Designing a minibinder against a bacterial solute-binding protein

The target is a bacterial solute-binding protein family 5 domain-containing protein.

Target sequence: MINSHFQAVEKTINDDPLVITFDLERIYTSQIRAYIKGKINFADGTSLALFQHVQIAENGLDITDYRYHYMNADGQMIFRYDNAPHHREIETFPHHKHLQTGLQCAIMPTVKDILREIDLIIMEALI

Starting minibinder: DRVAALEDLLRPLRSPESALKAAERFKDFLAEQAEERERRRRRGEPPPSSLSDEEFEELAELAERVFREVEAELRRRQ

The two are predicted to dock like this:
Amino acid sequence: MINSHFQAVEKTINDDPLVITFDLERIYTSQIRAYIKGKINFADGTSLALFQHVQIAENGLDITDYRYHYMNADGQMIFRYDNAPHHREIETFPHHKHLQTGLQCAIMPTVKDILREIDLIIMEALI
Amino acid sequence: DRVAALEDLLRPLRSPESALKAAERFKDFLAEQAEERERRRRRGEPPPSSLSDEEFEELAELAERVFREVEAELRRRQ
């Protein structure tokens, strides 16, 4: 269950045509808990730092913690999605999105959602 | 400038198959942008980007040409 989930994450990344390289590491902390982390590099020089922790639960696999940090070639944040419990005032707590302009409400994205958003940012810069 | 930017984006791609997917994705994106440009024109609103109609058409033609060239290359390898 955990292995097939991480295989799907890696396949989603590998299938994105604007990804030029990626380096991901799987860490199993117990028989029921693991995380995947690493960096994905895109054709325009931007990159995504990805972290996702999962746990086997009664009804399947839970994503308990995540951090998707997208940045330009200079390392400046373009956006970040995470669920760290530091912003109790927002309606989507603990899920939120950071922009240069500040904090936003956001539901938990999939890895595919993140890659689609990045693809649009890259393409919008061309027009 | 934008022609050069598209060429620079496509240069590091991992394979002709990736280039085809990227070109197709970009064509679809430009089709959506063309629809939005037309909707805004009908409403008397400014276009969604700073591109002139001529610049937009040139970019759309380039994207179509790139798609056809990569597609033809892949067909030859089949």

All structures and outcomes here are computed predictions, and none has been checked at the bench.

In terms of binding, is a design with K21R and Q33I an improvement or a regression over the starting sequence? A large predicted regression. In the binder's second helix, K21 rests on target P17 and Q33 on target I127. With both replaced, the model cannot place the binder reliably, and either substitution could be responsible. Both are dropped.

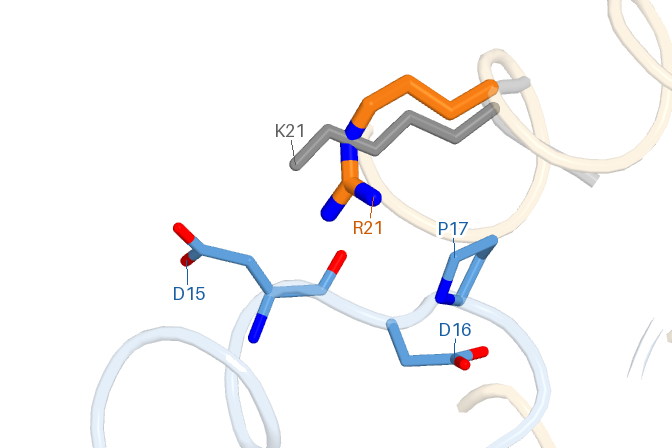
K21R, laid onto the earlier pose near target D15, D16 and P17, with the old side chain gray, the new one orange and the target's residues blue. Only one of the repeated predictions is pictured each time, with dashes for its possible hydrogen bonds; the text follows the consensus of the predictions, so the two can differ.

What happens to binding if we go with F29V? It is predicted to weaken. F29, in the second helix, lies across target L120, M123, E124 and I127, whereas the valine design has no dependable binding position. Valine is probably too short to cover this largely hydrophobic patch, so F29 stays.

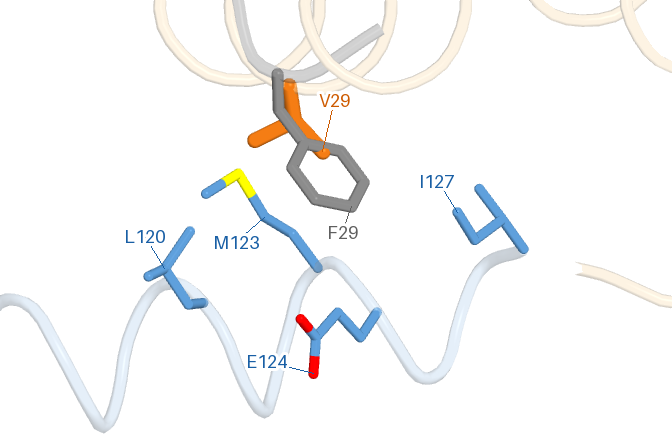
F29V, laid onto the earlier pose beside target L120, M123, E124 and I127.

How does L13Y fare against the parent sequence, the best design so far? It fares worse in the prediction. Binder L13, in the loop after the first helix, sits against target L18. Tyrosine trades that contact for a hydrogen bond to the backbone of target P17. Binder L9 gains target L126, but binder P12 loses target A43 and binder R14 loses its bonds to target N14. The bigger ring seems to unsettle its neighbors, and leucine is kept.

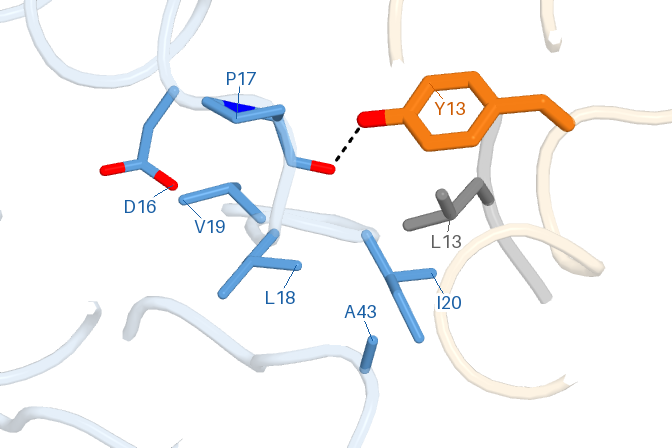
L13Y, with target P17, L18 and nearby residues.

Before I put R14L on the order sheet, does it hurt binding? Yes, predicted binding suffers. From the same loop, binder R14 hydrogen-bonds to the backbone of target N14, D16 and V19, bonds to the N14 side chain too, and leans on target I20. Leucine's side chain cannot form hydrogen bonds, which may be why no convincing complex emerges. Arginine stays.

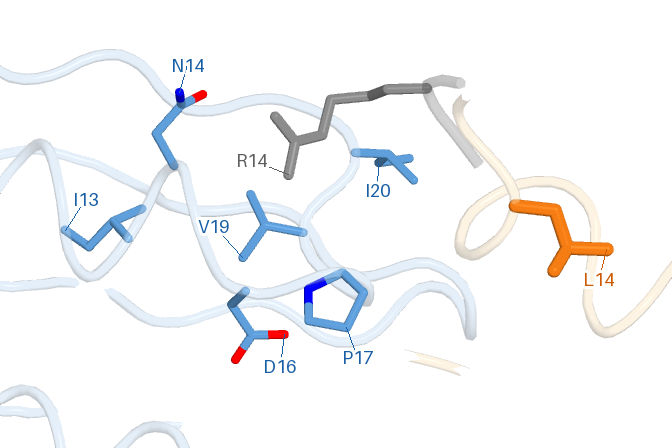
R14L, laid onto the earlier pose near target N14, D16, V19 and I20.

Is the pair R2Q and R25I a step up or a step down from the parent sequence? A step up in predicted binding. R2, in the first helix, bonds to the backbone of target L126 and touches I127, while glutamine only grazes them. In the second helix, R25 contacts target P17 and forms a salt bridge with D119, while isoleucine settles against target M123. Hydrophobic packing may be worth more here than the polar bonds, though the two substitutions cannot be judged separately. Both enter the parent sequence.

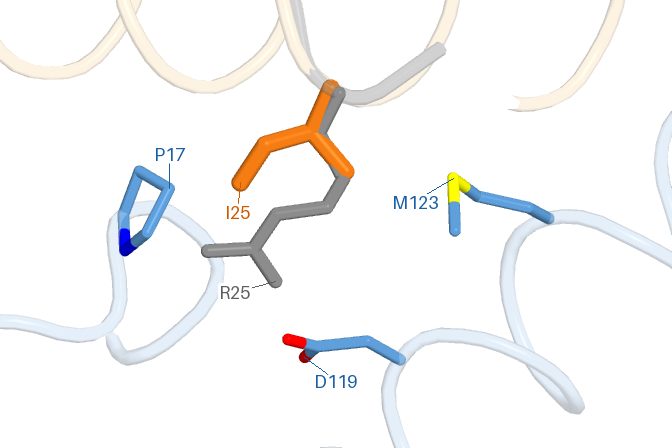
R25I, with target P17, D119 and M123.

What does K21W do to binding? Predicted binding gets much weaker. Binder K21 lies against target P17, and with tryptophan there the modelled arrangement becomes uncertain. Both designs that replace this lysine do badly, hinting that the site suits its slim, flexible chain, although the earlier one also carries Q33I. K21 remains.

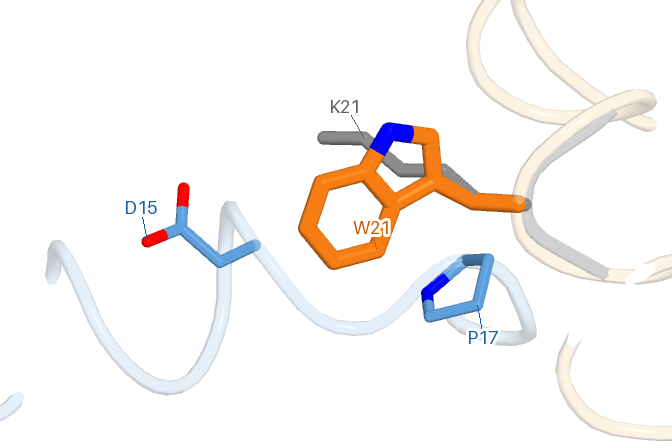
K21W, near target D15 and P17.

How does P12R compare with the parent sequence? It is predicted to fare better. P12, at the end of the binder's first helix, touches target I20 and A43. Arginine keeps the A43 contact and hydrogen-bonds to that residue's backbone, while binder K21 gains a bond to the backbone of target D15. The new bonds could help, as could relieving the helix of a rigid proline. P12R is carried forward.

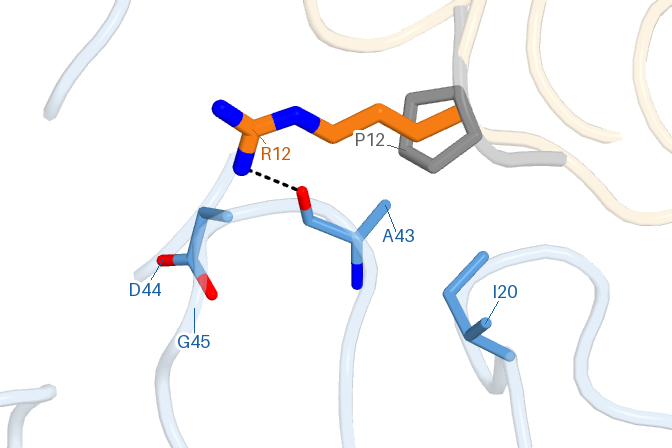
P12R, with target I20, A43, D44 and G45.

Would ordering S18I together with L30F cost us any binding? No, the pair is essentially neutral in the model. Both sit in the second helix. Position 18 contacts target P17 as serine or isoleucine, and position 30 only brushes target I127 as leucine or phenylalanine. Binder F56 also reaches I127, but the added hydrophobic bulk brings no net benefit, and neither substitution is kept.

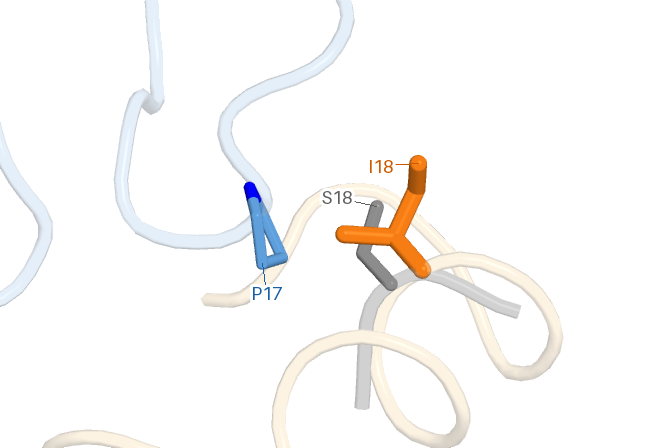
S18I, beside target P17.

For binding, is S50A an improvement or a regression? Neither; it is predicted to perform on par. This binder loop position hardly meets target I127 with either side chain, so the serine hydroxyl probably contributes little. The parent sequence is unchanged.

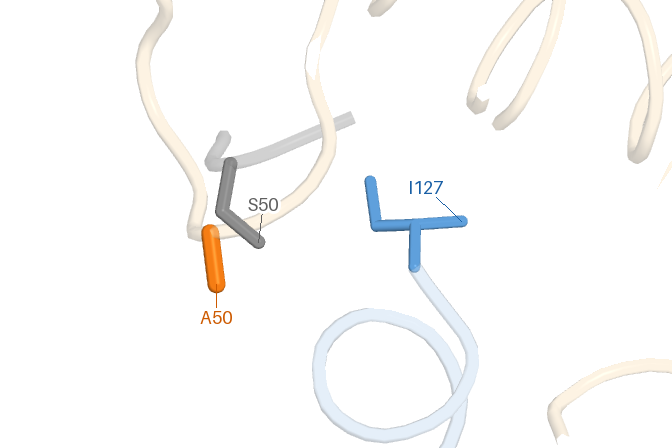
S50A, near target I127.

What happens if we go with R14Y? Predicted binding drops sharply. Arginine's bonds to target N14, D16 and V19 disappear, and tyrosine finds no lasting contact in their place. Binder S18, K21 and S49 also lose contacts, with target P17, D15 and I127 respectively. A lone hydroxyl on a stiff ring seems a poor stand-in for arginine's hydrogen-bond donors, so R14 is retained.

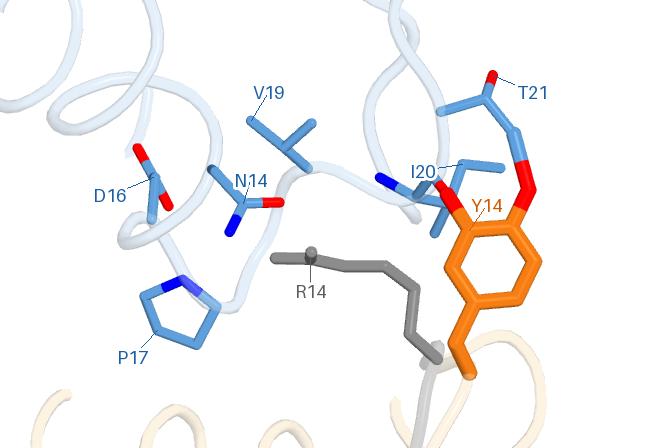
R14Y, with target N14, D16, V19 and I20.

How does a design with R14N and I25F fare against the parent sequence? Far worse, by prediction. Asparagine at binder position 14 bonds to the backbone of target I20, giving up arginine's network. F25 keeps isoleucine's contacts with target P17 and M123 and adds D119. Binder F26 gains target I127, but binder S18 and A22 lose target P17. Given the other results at position 14, losing arginine is the likelier cause, though I25F is never tested alone. Both are discarded.

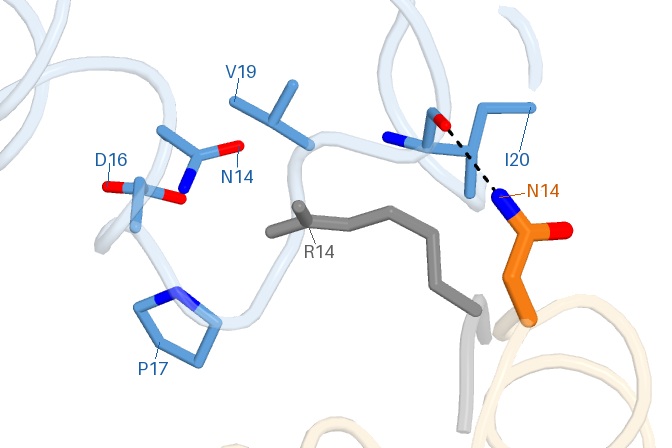
R14N, with target N14, D16, V19 and I20.

Before S49W goes on the order sheet, does it hurt binding? No, it is expected to make little difference. Serine and tryptophan both contact target I127 from this binder loop. The large ring finds no further partner, which may explain why its size buys nothing. The substitution is not adopted.

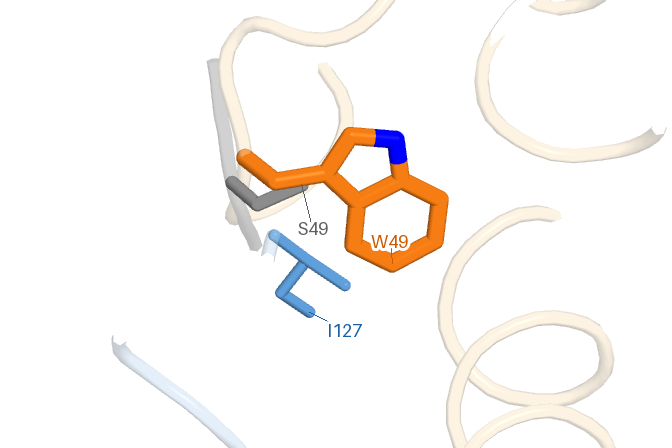
S49W, beside target I127.

Is S49D a gain or a loss relative to the parent sequence? A predicted gain. Aspartate contacts target I127 just as serine does. Elsewhere, binder F26 picks up I127 and binder K21 loses its bond to target D15. Aspartate might shape the loop favorably, but the contacts do not clearly explain the result. S49D joins the parent sequence.

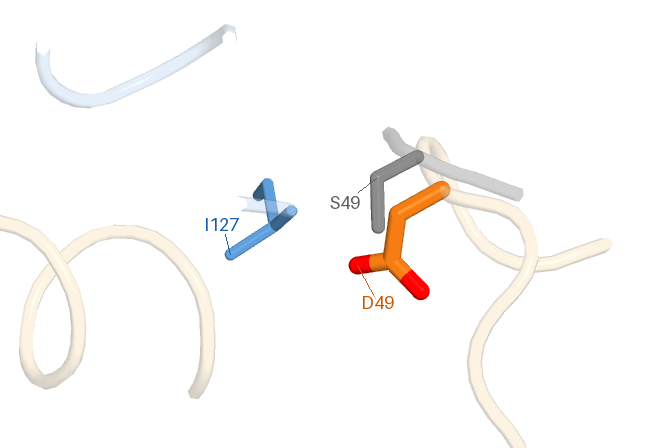
S49D, beside target I127.

What becomes of binding with R12S? In the model, it is roughly unchanged. Serine gives up arginine's bond to the backbone of target A43 and only skims I20 and A43, while binder K21 regains its bond to target D15. The A43 bond therefore looks dispensable, and the earlier gain may owe more to removing proline. R12 stays.

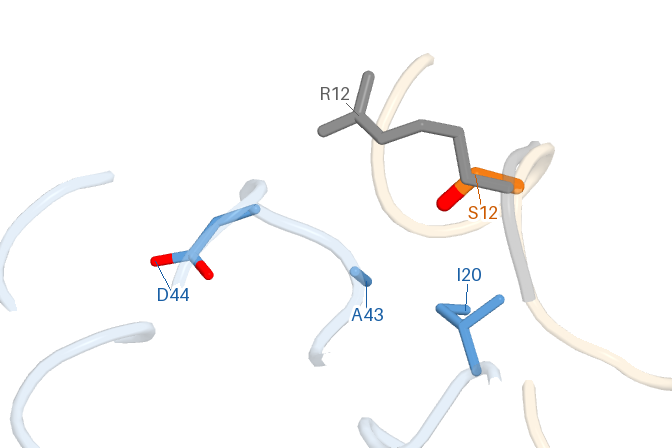
R12S, near target I20, A43 and D44.

How does R14M measure up to the parent sequence? It is predicted to fare much worse. Methionine holds no stable contact where arginine bonds to target N14, D16 and V19, and binder A22 loses target P17. Since methionine is also long and flexible, the result suggests that arginine's guanidinium tip is what matters. R14 is kept.

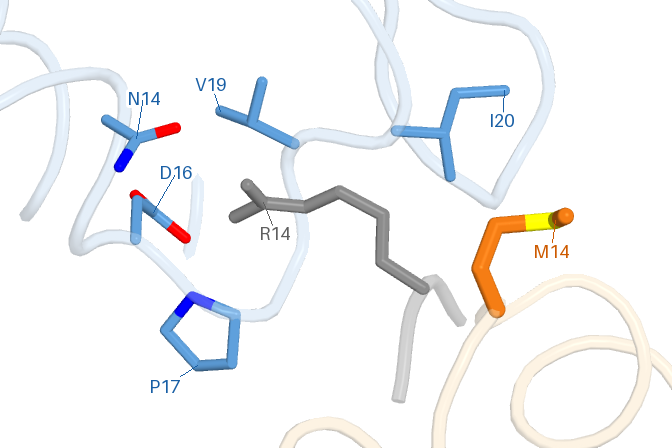
R14M, with target N14, D16, V19 and I20.

If I order R12K with A22L, does binding suffer? No, the predicted effect is about neutral. Lysine touches target A43 without arginine's backbone bond, and leucine, in the second helix, extends alanine's contact with target P17 to L18. Binder L9 gains target L18 and binder K21 bonds to target D15, but binder I25 loses target P17 and binder F26 loses target I127. The gains and losses may simply cancel, and neither substitution goes forward.

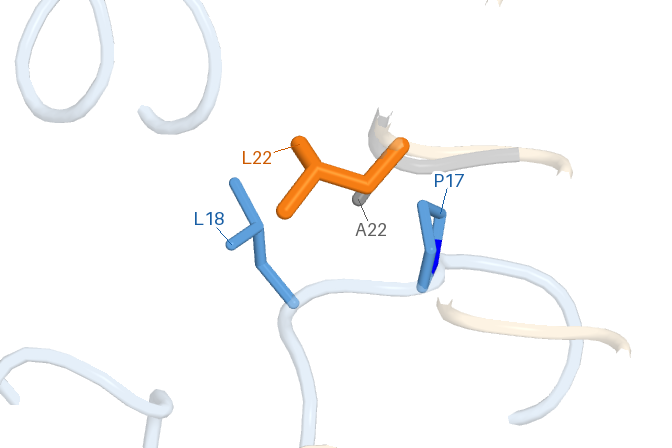
A22L, with target P17 and L18.

Is combining L9I and I25R an improvement or a regression? A regression in predicted binding. In the first helix, isoleucine keeps L9's contacts with target A43 and D44 but swaps I122 for L126. Arginine at position 25 restores the salt bridge with target D119 at the expense of M123. Binder Q2 gains target L126, while binder F26 loses target I127. The result fits a preference for hydrophobic packing at 25, but L9I could equally be at fault. Both are set aside.

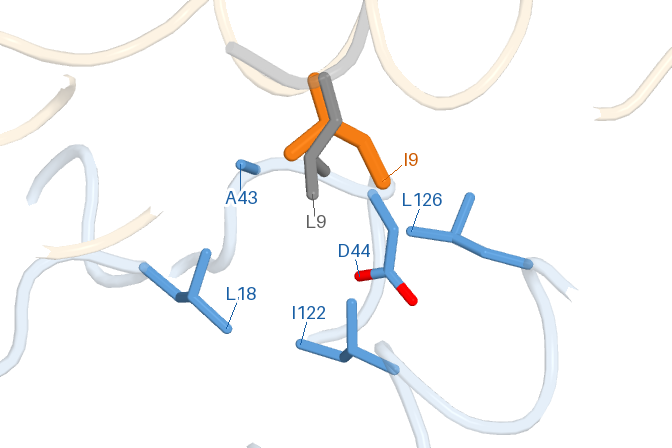
L9I, with target L18, A43, D44, I122 and L126.

What happens to binding if we go with L6F and S18D? It is predicted to improve. L6, in the first helix, scarcely reaches target L126, whereas the larger phenylalanine rests against it. Binder position 18 still contacts target P17 as aspartate, and binder A22 loses that contact. The new hydrophobic packing is a plausible explanation, but neither substitution is tested alone. Both are kept.

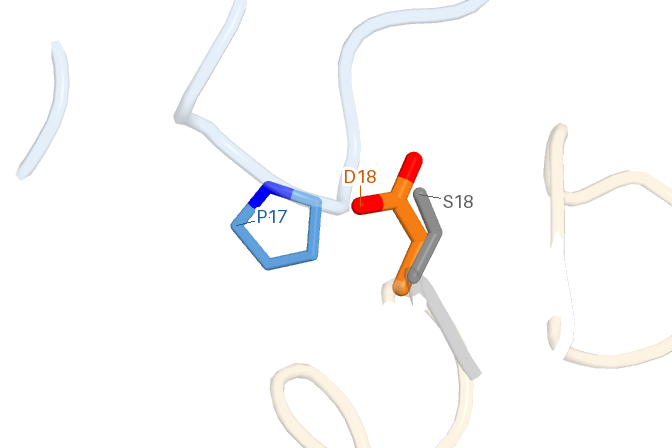
S18D, beside target P17.

That design is the best overall. It carries R2Q, L6F, P12R, S18D, R25I and S49D, has a confidently modelled interface, and is predicted to bind far better than the starting sequence.

Final minibinder: DQVAAFEDLLRRLRSPEDALKAAEIFKDFLAEQAEERERRRRRGEPPPDSLSDEEFEELAELAERVFREVEAELRRRQ

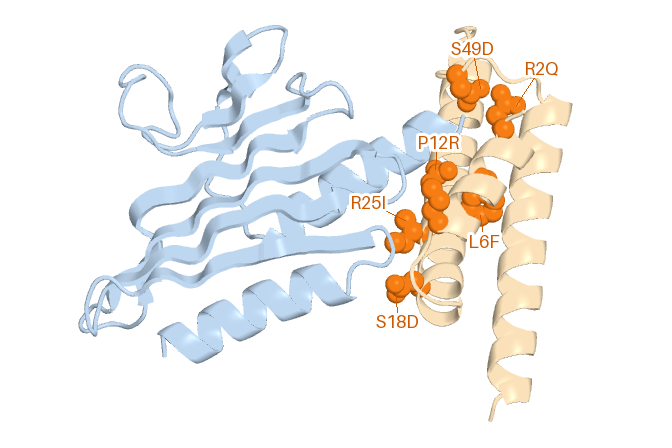
The final complex, with the target pale blue, the binder pale orange and side chains that differ from the start shown as orange spheres.

So what does this target want from a binder? Most clearly, the predictions favor arginine at binder position 14, hydrogen-bonding to the target loop at N14, D16 and V19. Every design that replaces it does worse. Around it, they favor leucine at 13 against target L18 and lysine at 21 against target P17.

They also favor hydrophobic cover for the target's C-terminal end. Binder F26 and F29 lie on target M123 and I127, with valine a poorer choice at 29, and binder Q33 and L51 also meet I127. Designs with isoleucine at 25 against target M123, phenylalanine at 6 against target L126 and leucine at 9 against target A43, D44 and I122 come out ahead, though that evidence comes from paired substitutions.

The edges are more forgiving. Position 12 accepts arginine, serine or, in a paired design, lysine, and position 50 takes serine or alanine. Aspartate is favored at 49 and appears in the best design at 18. The predictions argue against proline at 12, tyrosine at 13 and tryptophan at 21, and offer no reward for extra bulk that merely repeats an existing contact.